The starting design is a nanobody (VHH) that sits against a PepSY domain-containing protein from Xanthomonadaceae, using its CDR loops and part of its framework. The target sequence may represent just one domain of that protein. All structures and effects on binding described here come from computational prediction, not from experiment.

Target: MHETTNFDSAAWKSQRGAKPLDNQRGAMVPALANLISEGMPRADVIGVLGEPDSSDAAKGVDVYELGVSDAGIDEEYYEVRYQDGRVASRRWSRR

Starting nanobody: EVQLVESGGGVVQPGGSLRLSCVASRISIRDHIMAWYRQTPGNQRDWLATISPESIPNYADSVKGRFTVSRDNAKNTVYLQMNSLRPEDTALYYCRDLNLGYWGQGTLVTVSS

The two are predicted to dock like this:
């Protein structure tokens, strides 16, 4: 596939608090791979993705809920880990 | 059609300076986070700098102290001032709107003696 899913910050932010089956963020996650770069400060990530759904300040992790995977009932999450206030890693996970 | 158009690239000697511009059309960048990236052949595009709507800049370690990003919202334009250029700065430089994901076409910077 040569075409990338367009990212839209307003569309992403509008999904905060959506019910897991209604959350549309998952379709935009492939576009995040080259958008949220290592070294970016947290303030810029929040400017693009909005406030995280949850955070673990001790571990430096922000979590964005993506809703339920196409396969069924597992909820998916996009996690951004920070070190010294800058993006250190990103992870798309299922829980 | 939304466009980001970079300009100001060229050939410069090591230690020299260049100023890149990125003009946006069909969107306003006033409330968007804008960024600069660069790409060498065979590699992914590397993030260099961001600038917030409030004009707060941030830089990758590789360019901090040598590059300065700025914006002029009235002209819908972002700038990258590049000083103390080195041969390893040779690349295609891209502007990006991070809120909408759009890329510019790129402008080539060549640093050689």
């Amino acid at each position: 596939m040569h075409e990338t899913t367009n990212f839209d910050s307003a569309a992403w932010k509008s999904q905060r608090g959506a019910k897991p089956l209604d959350n549309q963020r998952g379709a935009m996650v492939p576009a995040l791979a080259n958008l949220i770069s290592e070294g970016m400060p947290r303030a810029d990530v929040i400017g693009v993705l909005g406030e995280p759904d949850s955070s673990d300040a001790a571990k430096g992790v922000d979590v964005y809920e993506l809703g339920v995977s196409d396969a069924g009932i597992d909820e998916e999450y996009y996690e951004v880990r920070y070190q010294d206030g800058r993006v250190a890693s990103r992870r798309w996970s299922r829980r | 059609e939304v466009q980001l158009v970079e300009s100001g690239g060229g050939v410069v000697q090591p230690g020299g300076s260049l100023r890149l511009s990125c003009v946006a059309s069909r969107i306003s960048i006033r409330d968007h986070i804008m960024a600069w990236y660069r790409q060498t052949p065979g590699n992914q595009r590397d993030w260099l700098a961001t600038i917030s709507p409030e004009s707060i800049p941030n830089y990758a370690d590789s360019v901090k102290g040598r590059f300065t990003v700025s914006r002029d919202n009235a002209k819908n334009t972002v700038y990258l001032q590049m000083n103390s250029l080195r041969p390893e700065d040779t690349a295609l430089y891209y502007c990006r709107d991070l809120n909408l994901g759009y890329w510019g076409q790129g402008t080539l910077v060549t640093v050689s003696s």

Residues are numbered sequentially along each chain, without an antibody numbering scheme. In CDR1, Ile33 lies against the target's helical residues Asp44 and Gly47. In CDR2, Thr50 hydrogen-bonds to Asp44, Asn58 rests on Pro41, and the backbone of Tyr59 bonds to Arg86. Framework Trp47 covers a target loop at Ser37, Gly39 and Met40, while framework Lys64 lies near the like-charged Arg86. From CDR3, Arg96, Leu98 and Asn99 reach the target's Asn34, Leu35, Val48 and Ser9. Each round edits the template, the best design so far, and is compared with it.

Round 1 applies T50V+L100S, and predicted affinity falls sharply. No reliable binding pose emerges. Valine has the shape of Thr50 but lacks the hydroxyl that bonds to the target's Asp44, while Leu100 in CDR3 only grazed the target's Phe7 and Asp8. Either edit could be responsible, and the starting design remains the template.

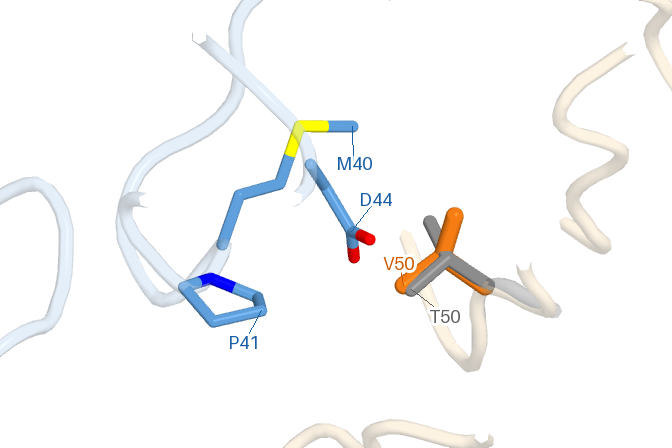
T50V laid onto the template's pose near target Met40, Pro41 and Asp44, with the old side chain gray, the new one orange and target residues blue. The close-ups each come from a single predicted structure, whose polar contacts are dashed; a bond that most other predictions lack is treated as absent in the text.

With N99R in round 2, the nanobody is predicted to bind far more weakly. Asn99 pairs backbone to backbone with the target's Ser9, and also packs against and hydrogen-bonds to that residue. Arginine yields no dependable pose, perhaps because a long, charged side chain suits this close approach poorly. The edit is dropped.

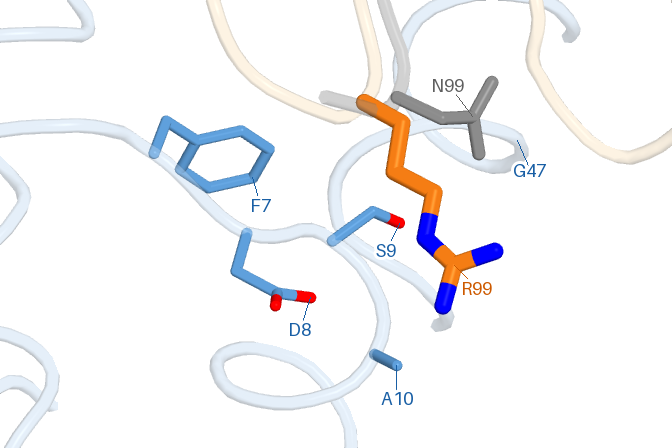
N99R beside target Phe7, Asp8, Ser9 and Gly47.

Round 3 combines T50L+R96E+L98N, and predicted affinity decreases greatly. The model cannot place this variant with confidence. It removes the Thr50 hydroxyl, reverses the charge of Arg96, which bonded to the target's Asn34, and puts a polar amide where Leu98 met the target's hydrophobic Leu35 and Val48. The loss cannot be assigned to one edit, and none is kept.

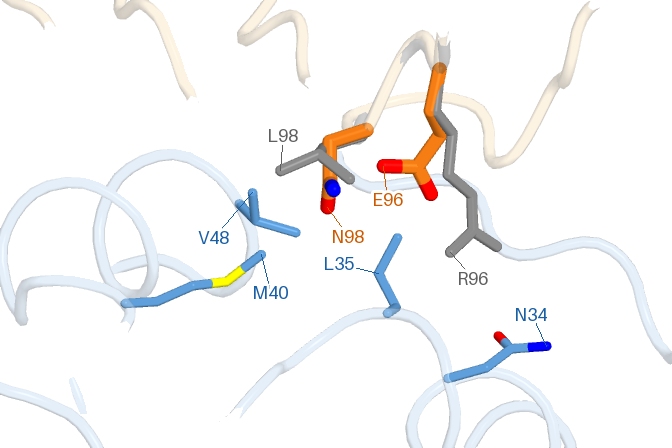
L98N and R96E laid onto the template's pose near target Asn34, Leu35, Met40 and Val48.

N99P, in round 4, brings a steep fall in predicted affinity and is discarded. Proline has no backbone NH and restricts the shape of the loop, so it may disrupt the pairing with the target's Ser9. With the pose uncertain, this remains an inference.

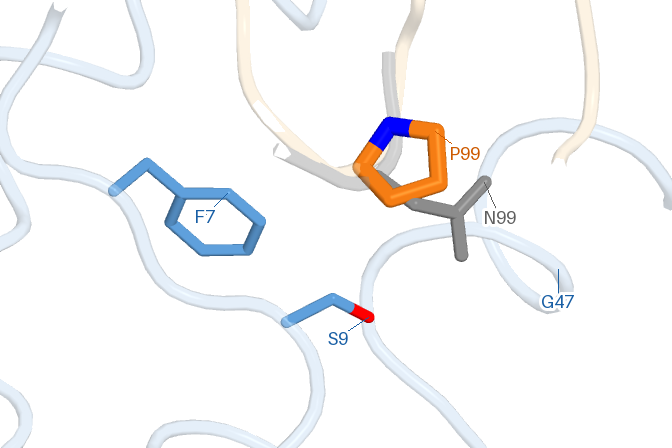
N99P near target Phe7, Ser9 and Gly47.

In round 5, N58R leaves predicted affinity about the same. Arginine keeps the contact of Asn58 with the target's Pro41 and extends to pack on Asp44, though no salt bridge appears. The binder's framework Tyr37 also gains a hydrogen bond to the target's Ser37. These additions bring no clear benefit, so the template stands.

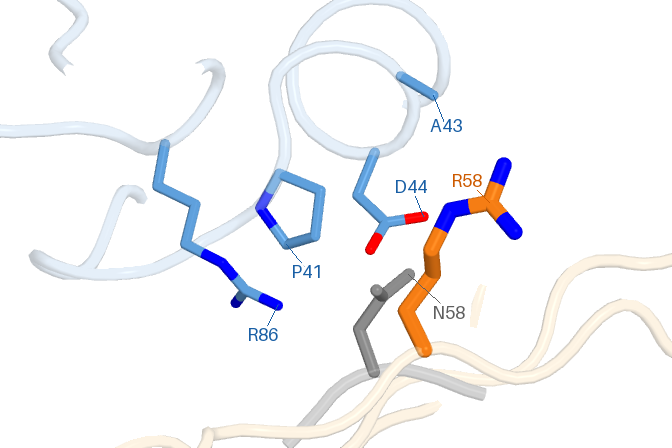
N58R with target Pro41, Ala43, Asp44 and Arg86.

The Y59H variant of round 6 is predicted to bind about as tightly as the template. The backbone bond from Tyr59 to the target's Arg86 gives way to a glancing contact. Elsewhere, the binder's Tyr37 gains a bond to the backbone of the target's Asn34, while Arg96 loses one to Asn34. The changes may offset each other, and the edit is not kept.

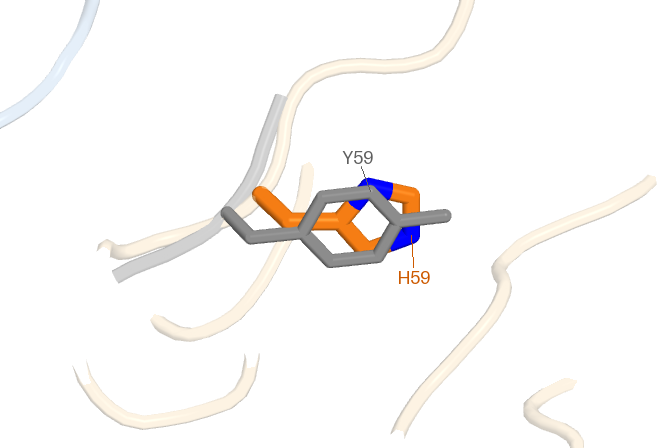
Y59H, with no target residue near enough to be drawn.

Round 7 pairs N58L+L98I, and predicted affinity falls a long way. Leucine removes the polar group beside the target's Pro41, and isoleucine reshapes the side chain lying on Leu35 and Val48. No trustworthy pose is available to show which matters more, and both are set aside.

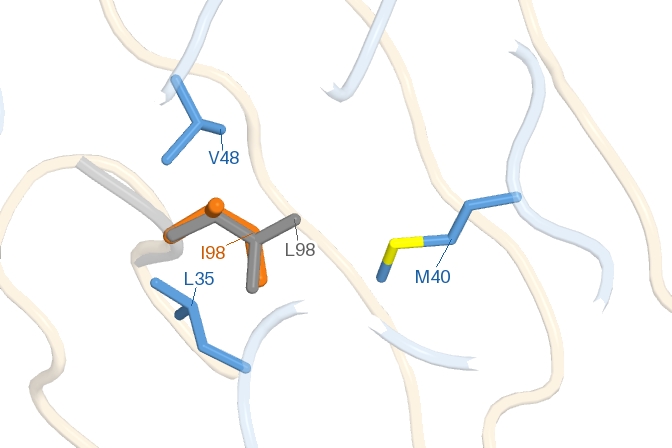
L98I laid onto the template's pose near target Leu35, Met40 and Val48.

For N99T+L100G in round 8, the prediction is much weaker binding. The pose is again unresolved. Threonine places a branch next to the backbone that pairs with the target's Ser9, and glycine removes the light contact with Phe7 and Asp8 while making the loop more flexible. Either might unsettle CDR3, and neither is retained.

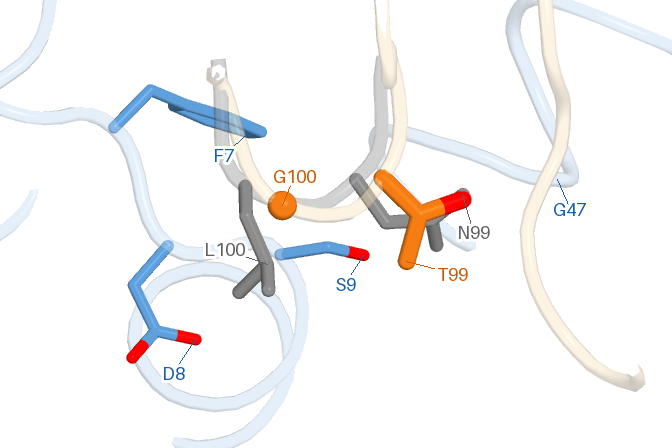
N99T and L100G laid onto the template's pose near target Phe7, Asp8, Ser9 and Gly47.

Round 9 makes T50N+R96K+N99D, and predicted affinity decreases severely. The edits look mild, yet no convincing complex forms in the model. They alter the polar groups that bonded to the target's Asp44, Asn34 and Ser9, and hydrogen bonds depend on reach and direction as well as polarity. The separate effects are unknown, and the template is unchanged.

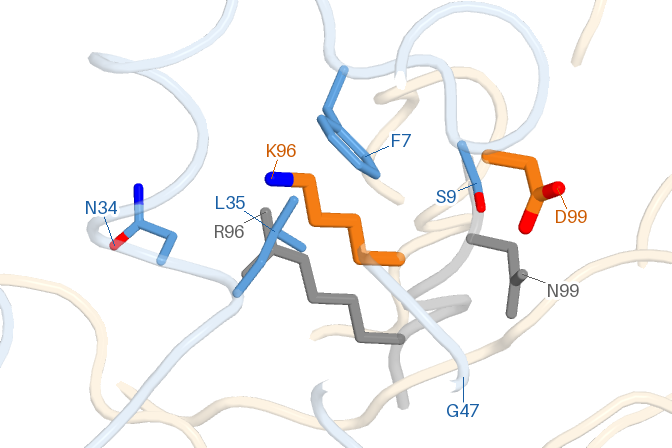
N99D and R96K with target Phe7, Ser9, Asn34, Leu35 and Gly47.

With N99K in round 10, predicted affinity falls heavily. Like arginine, lysine replaces the compact amide beside the target's Ser9 with a long cationic chain and leaves the pose in doubt. The same poor fit may be at work, so Asn99 stays.

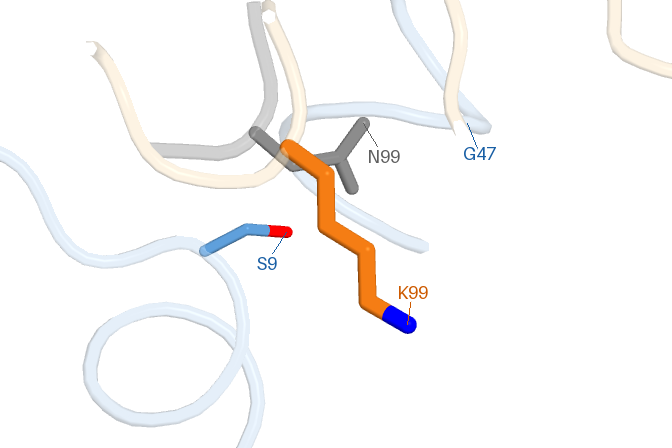
N99K next to target Ser9 and Gly47.

Round 11 tests L98I alone, and the variant is predicted to bind much more weakly. It has no well-defined pose and is rejected. Isoleucine matches leucine in size and hydrophobicity but branches closer to the backbone, so packing on the target's Leu35 and Val48 probably depends on shape. This edit could by itself explain round 7, which therefore says little about N58L.

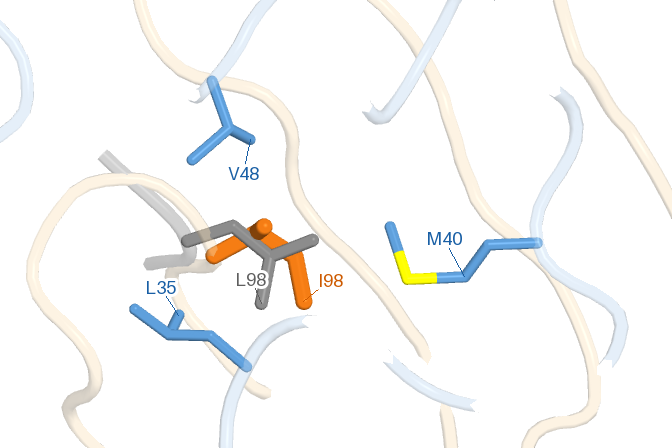
L98I facing target Leu35, Met40 and Val48.

In round 12, I33V+N58H increases predicted affinity. Where Ile33 touched the target's Asp44 and Gly47, Val33 lies on Gly47 and Val48. His58 keeps the Pro41 contact and adds a hydrogen bond to Asp44, a suitable partner for a histidine NH. The binder's Asn99 also gains a bond to the backbone of Gly47. The credit cannot be divided between the edits, and both enter the template.

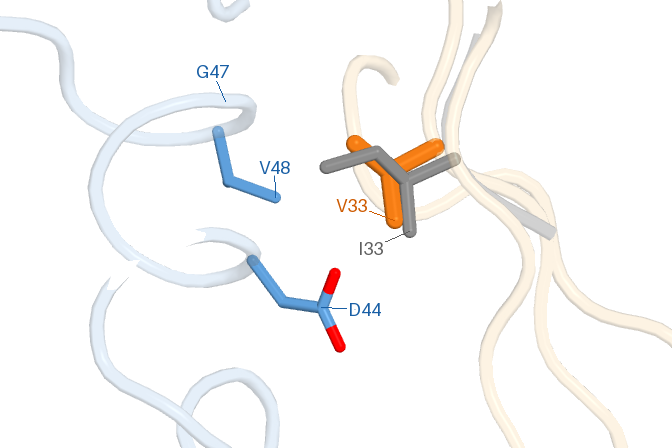
I33V near target Asp44, Gly47 and Val48.

N99D follows in round 13, with a large decrease in predicted affinity. The amide of Asn99 can donate a hydrogen bond to the backbone carbonyl of the target's Gly47. Aspartate cannot, and it brings a negative charge near that carbonyl. This may explain why no credible pose is found, and the edit is dropped.

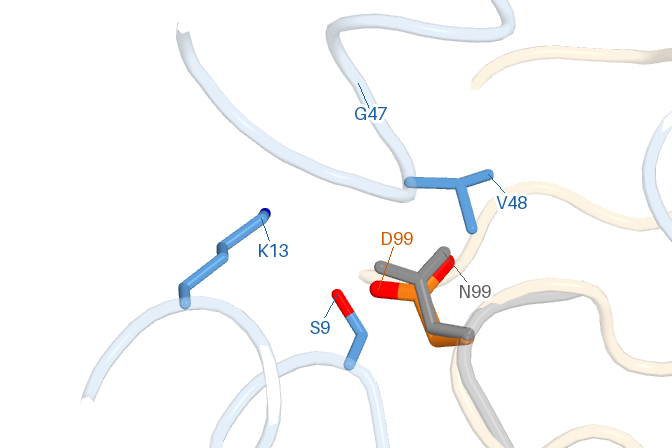
N99D among target Ser9, Lys13, Gly47 and Val48.

Round 14 introduces N99Y, and predicted affinity falls far below the template's. Tyrosine preserves the backbone pairing with the target's Ser9 and the bond to Gly47, and packs on Ser9, Gly47 and Val48. However, the side-chain bond to Ser9 disappears, Val33 leaves Gly47, and Arg96 loses a bond to Asn34. The bulky ring may crowd its neighbors, although the contacts do not fully explain so large a loss. Asn99 is retained.

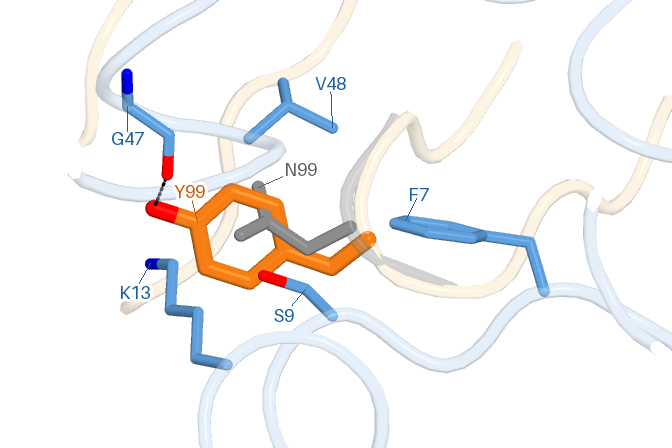
N99Y with target Phe7, Ser9, Lys13, Gly47 and Val48.

The round 15 variant, L98I+L100Q+G101V, is predicted to bind far more weakly. In the template, Leu98 now meets the target's Met40 as well as Leu35 and Val48, Leu100 rests on Asp8, and Gly101 skims Phe7 and Leu35. The variant has no reliable pose and is discarded. Since L98I was damaging alone, the other edits cannot be judged.

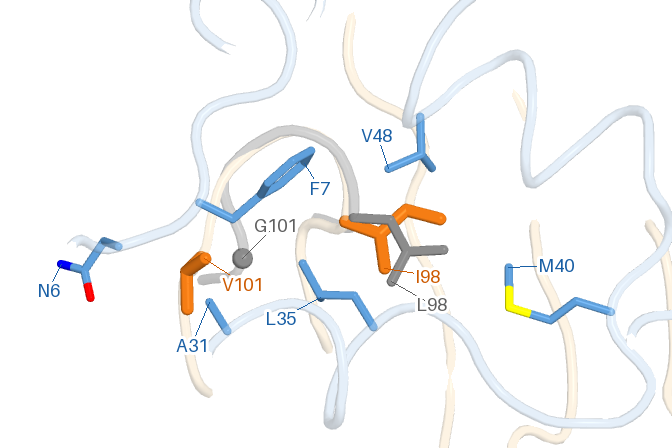
L98I and G101V near target Phe7, Leu35, Met40 and Val48.

Under Y59R+L98I+N99Q in round 16, predicted affinity again decreases steeply. Arginine adds positive charge near the target's Arg86, and glutamine lengthens the amide that bonded to Ser9 and Gly47. Both could be unfavorable, but the pose is uncertain and L98I may be cause enough. The template stays as it is.

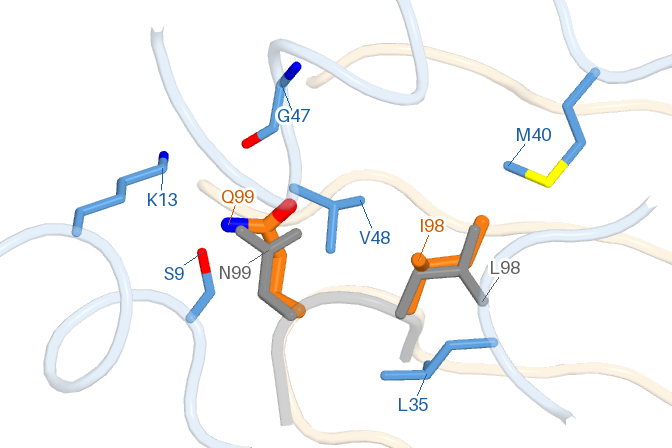
N99Q and L98I with target Ser9, Leu35, Met40, Gly47 and Val48.

Round 17 makes the single edit L100R, and predicted affinity rises. Leucine could only pack against the target's acidic Asp8. Arginine keeps that packing, forms a salt bridge with Asp8 and hydrogen-bonds to the backbone of Phe7. The binder's Asn99 gains a backbone bond to Ser9, while Arg96 loses a bond to Asn34. Charge pairing is the likely source of the gain, and Arg100 joins the template.

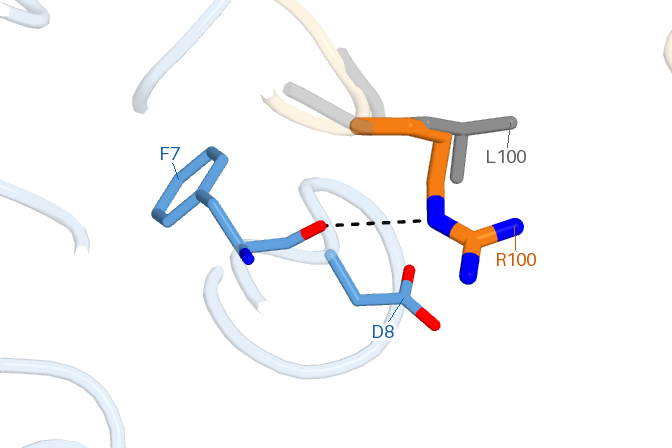
L100R beside target Phe7 and Asp8.

With V33F+R96L+N99S in round 18, the nanobody is predicted to bind more tightly. Val33 had come to touch the target's Asp44, Gly47 and Val48, whereas Phe33 lies on just the latter pair, a nonpolar surface suited to a ring. Leu96 gives up the bond to the backbone of Asn34 but stays on the hydrophobic Leu35. The small Ser99 keeps only the backbone-to-backbone bond with Ser9.

Elsewhere, the binder's Tyr37 gains a bond to the backbone of Leu35 and packs on the target's Ser37, which Trp47 leaves. His58 now packs on Asp44, Thr50 loses its bond to Asp44, and Leu98 leaves Met40. Better nonpolar packing may outweigh the lost hydrogen bonds, but no edit is isolated, and all three are carried forward together.

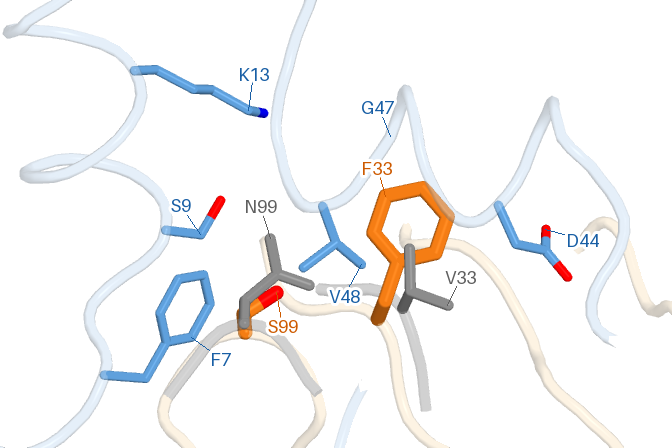
N99S and V33F near target Ser9, Asp44, Gly47 and Val48.

The best design overall is this one, carrying I33F+N58H+R96L+N99S+L100R relative to the start. It is predicted to bind far more tightly than the starting nanobody, and its interface is modelled with confidence.

Final nanobody: EVQLVESGGGVVQPGGSLRLSCVASRISIRDHFMAWYRQTPGNQRDWLATISPESIPHYADSVKGRFTVSRDNAKNTVYLQMNSLRPEDTALYYCLDLSRGYWGQGTLVTVSS

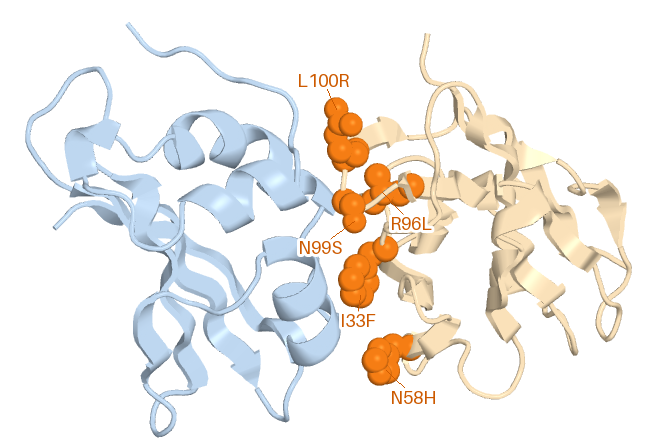
The whole final complex, with the target pale blue, the binder pale orange and side chains that differ from the start as orange spheres.

Against this target, the predictions favor a nonpolar center with polar contacts around it. The target's Leu35, Gly47 and Val48 are covered by the binder's Leu98, Leu96 and Phe33. Leucine at 98 is the best-supported choice, while the other two are supported only in combination. The target's Asp8 favors arginine at binder position 100, and Pro41 and Asp44 accommodate His58, with Thr50 packed alongside. The target's Ser9 pairs with the backbone at position 99, where the compact, neutral asparagine and serine appear in the favored designs.

The framework completes the modelled interface. Tyr37 bonds to the target's Leu35 and Ser37, Trp47 covers Gly39, Met40 and Pro41, and Trp103 rests on Asn34. Asp61 forms a salt bridge with the target's Arg86, though Lys64 remains close to that like charge. These framework residues were never edited, so their importance is untested.

The predictions argue against isoleucine at binder position 98 and against proline, tyrosine or charged residues at 99. Replacements of Thr50 appeared only in combinations predicted to bind much more weakly, so keeping it is the cautious choice. Extra contacts alone are a poor guide, and the modelled surface seems to reward matching shape and well-placed charge.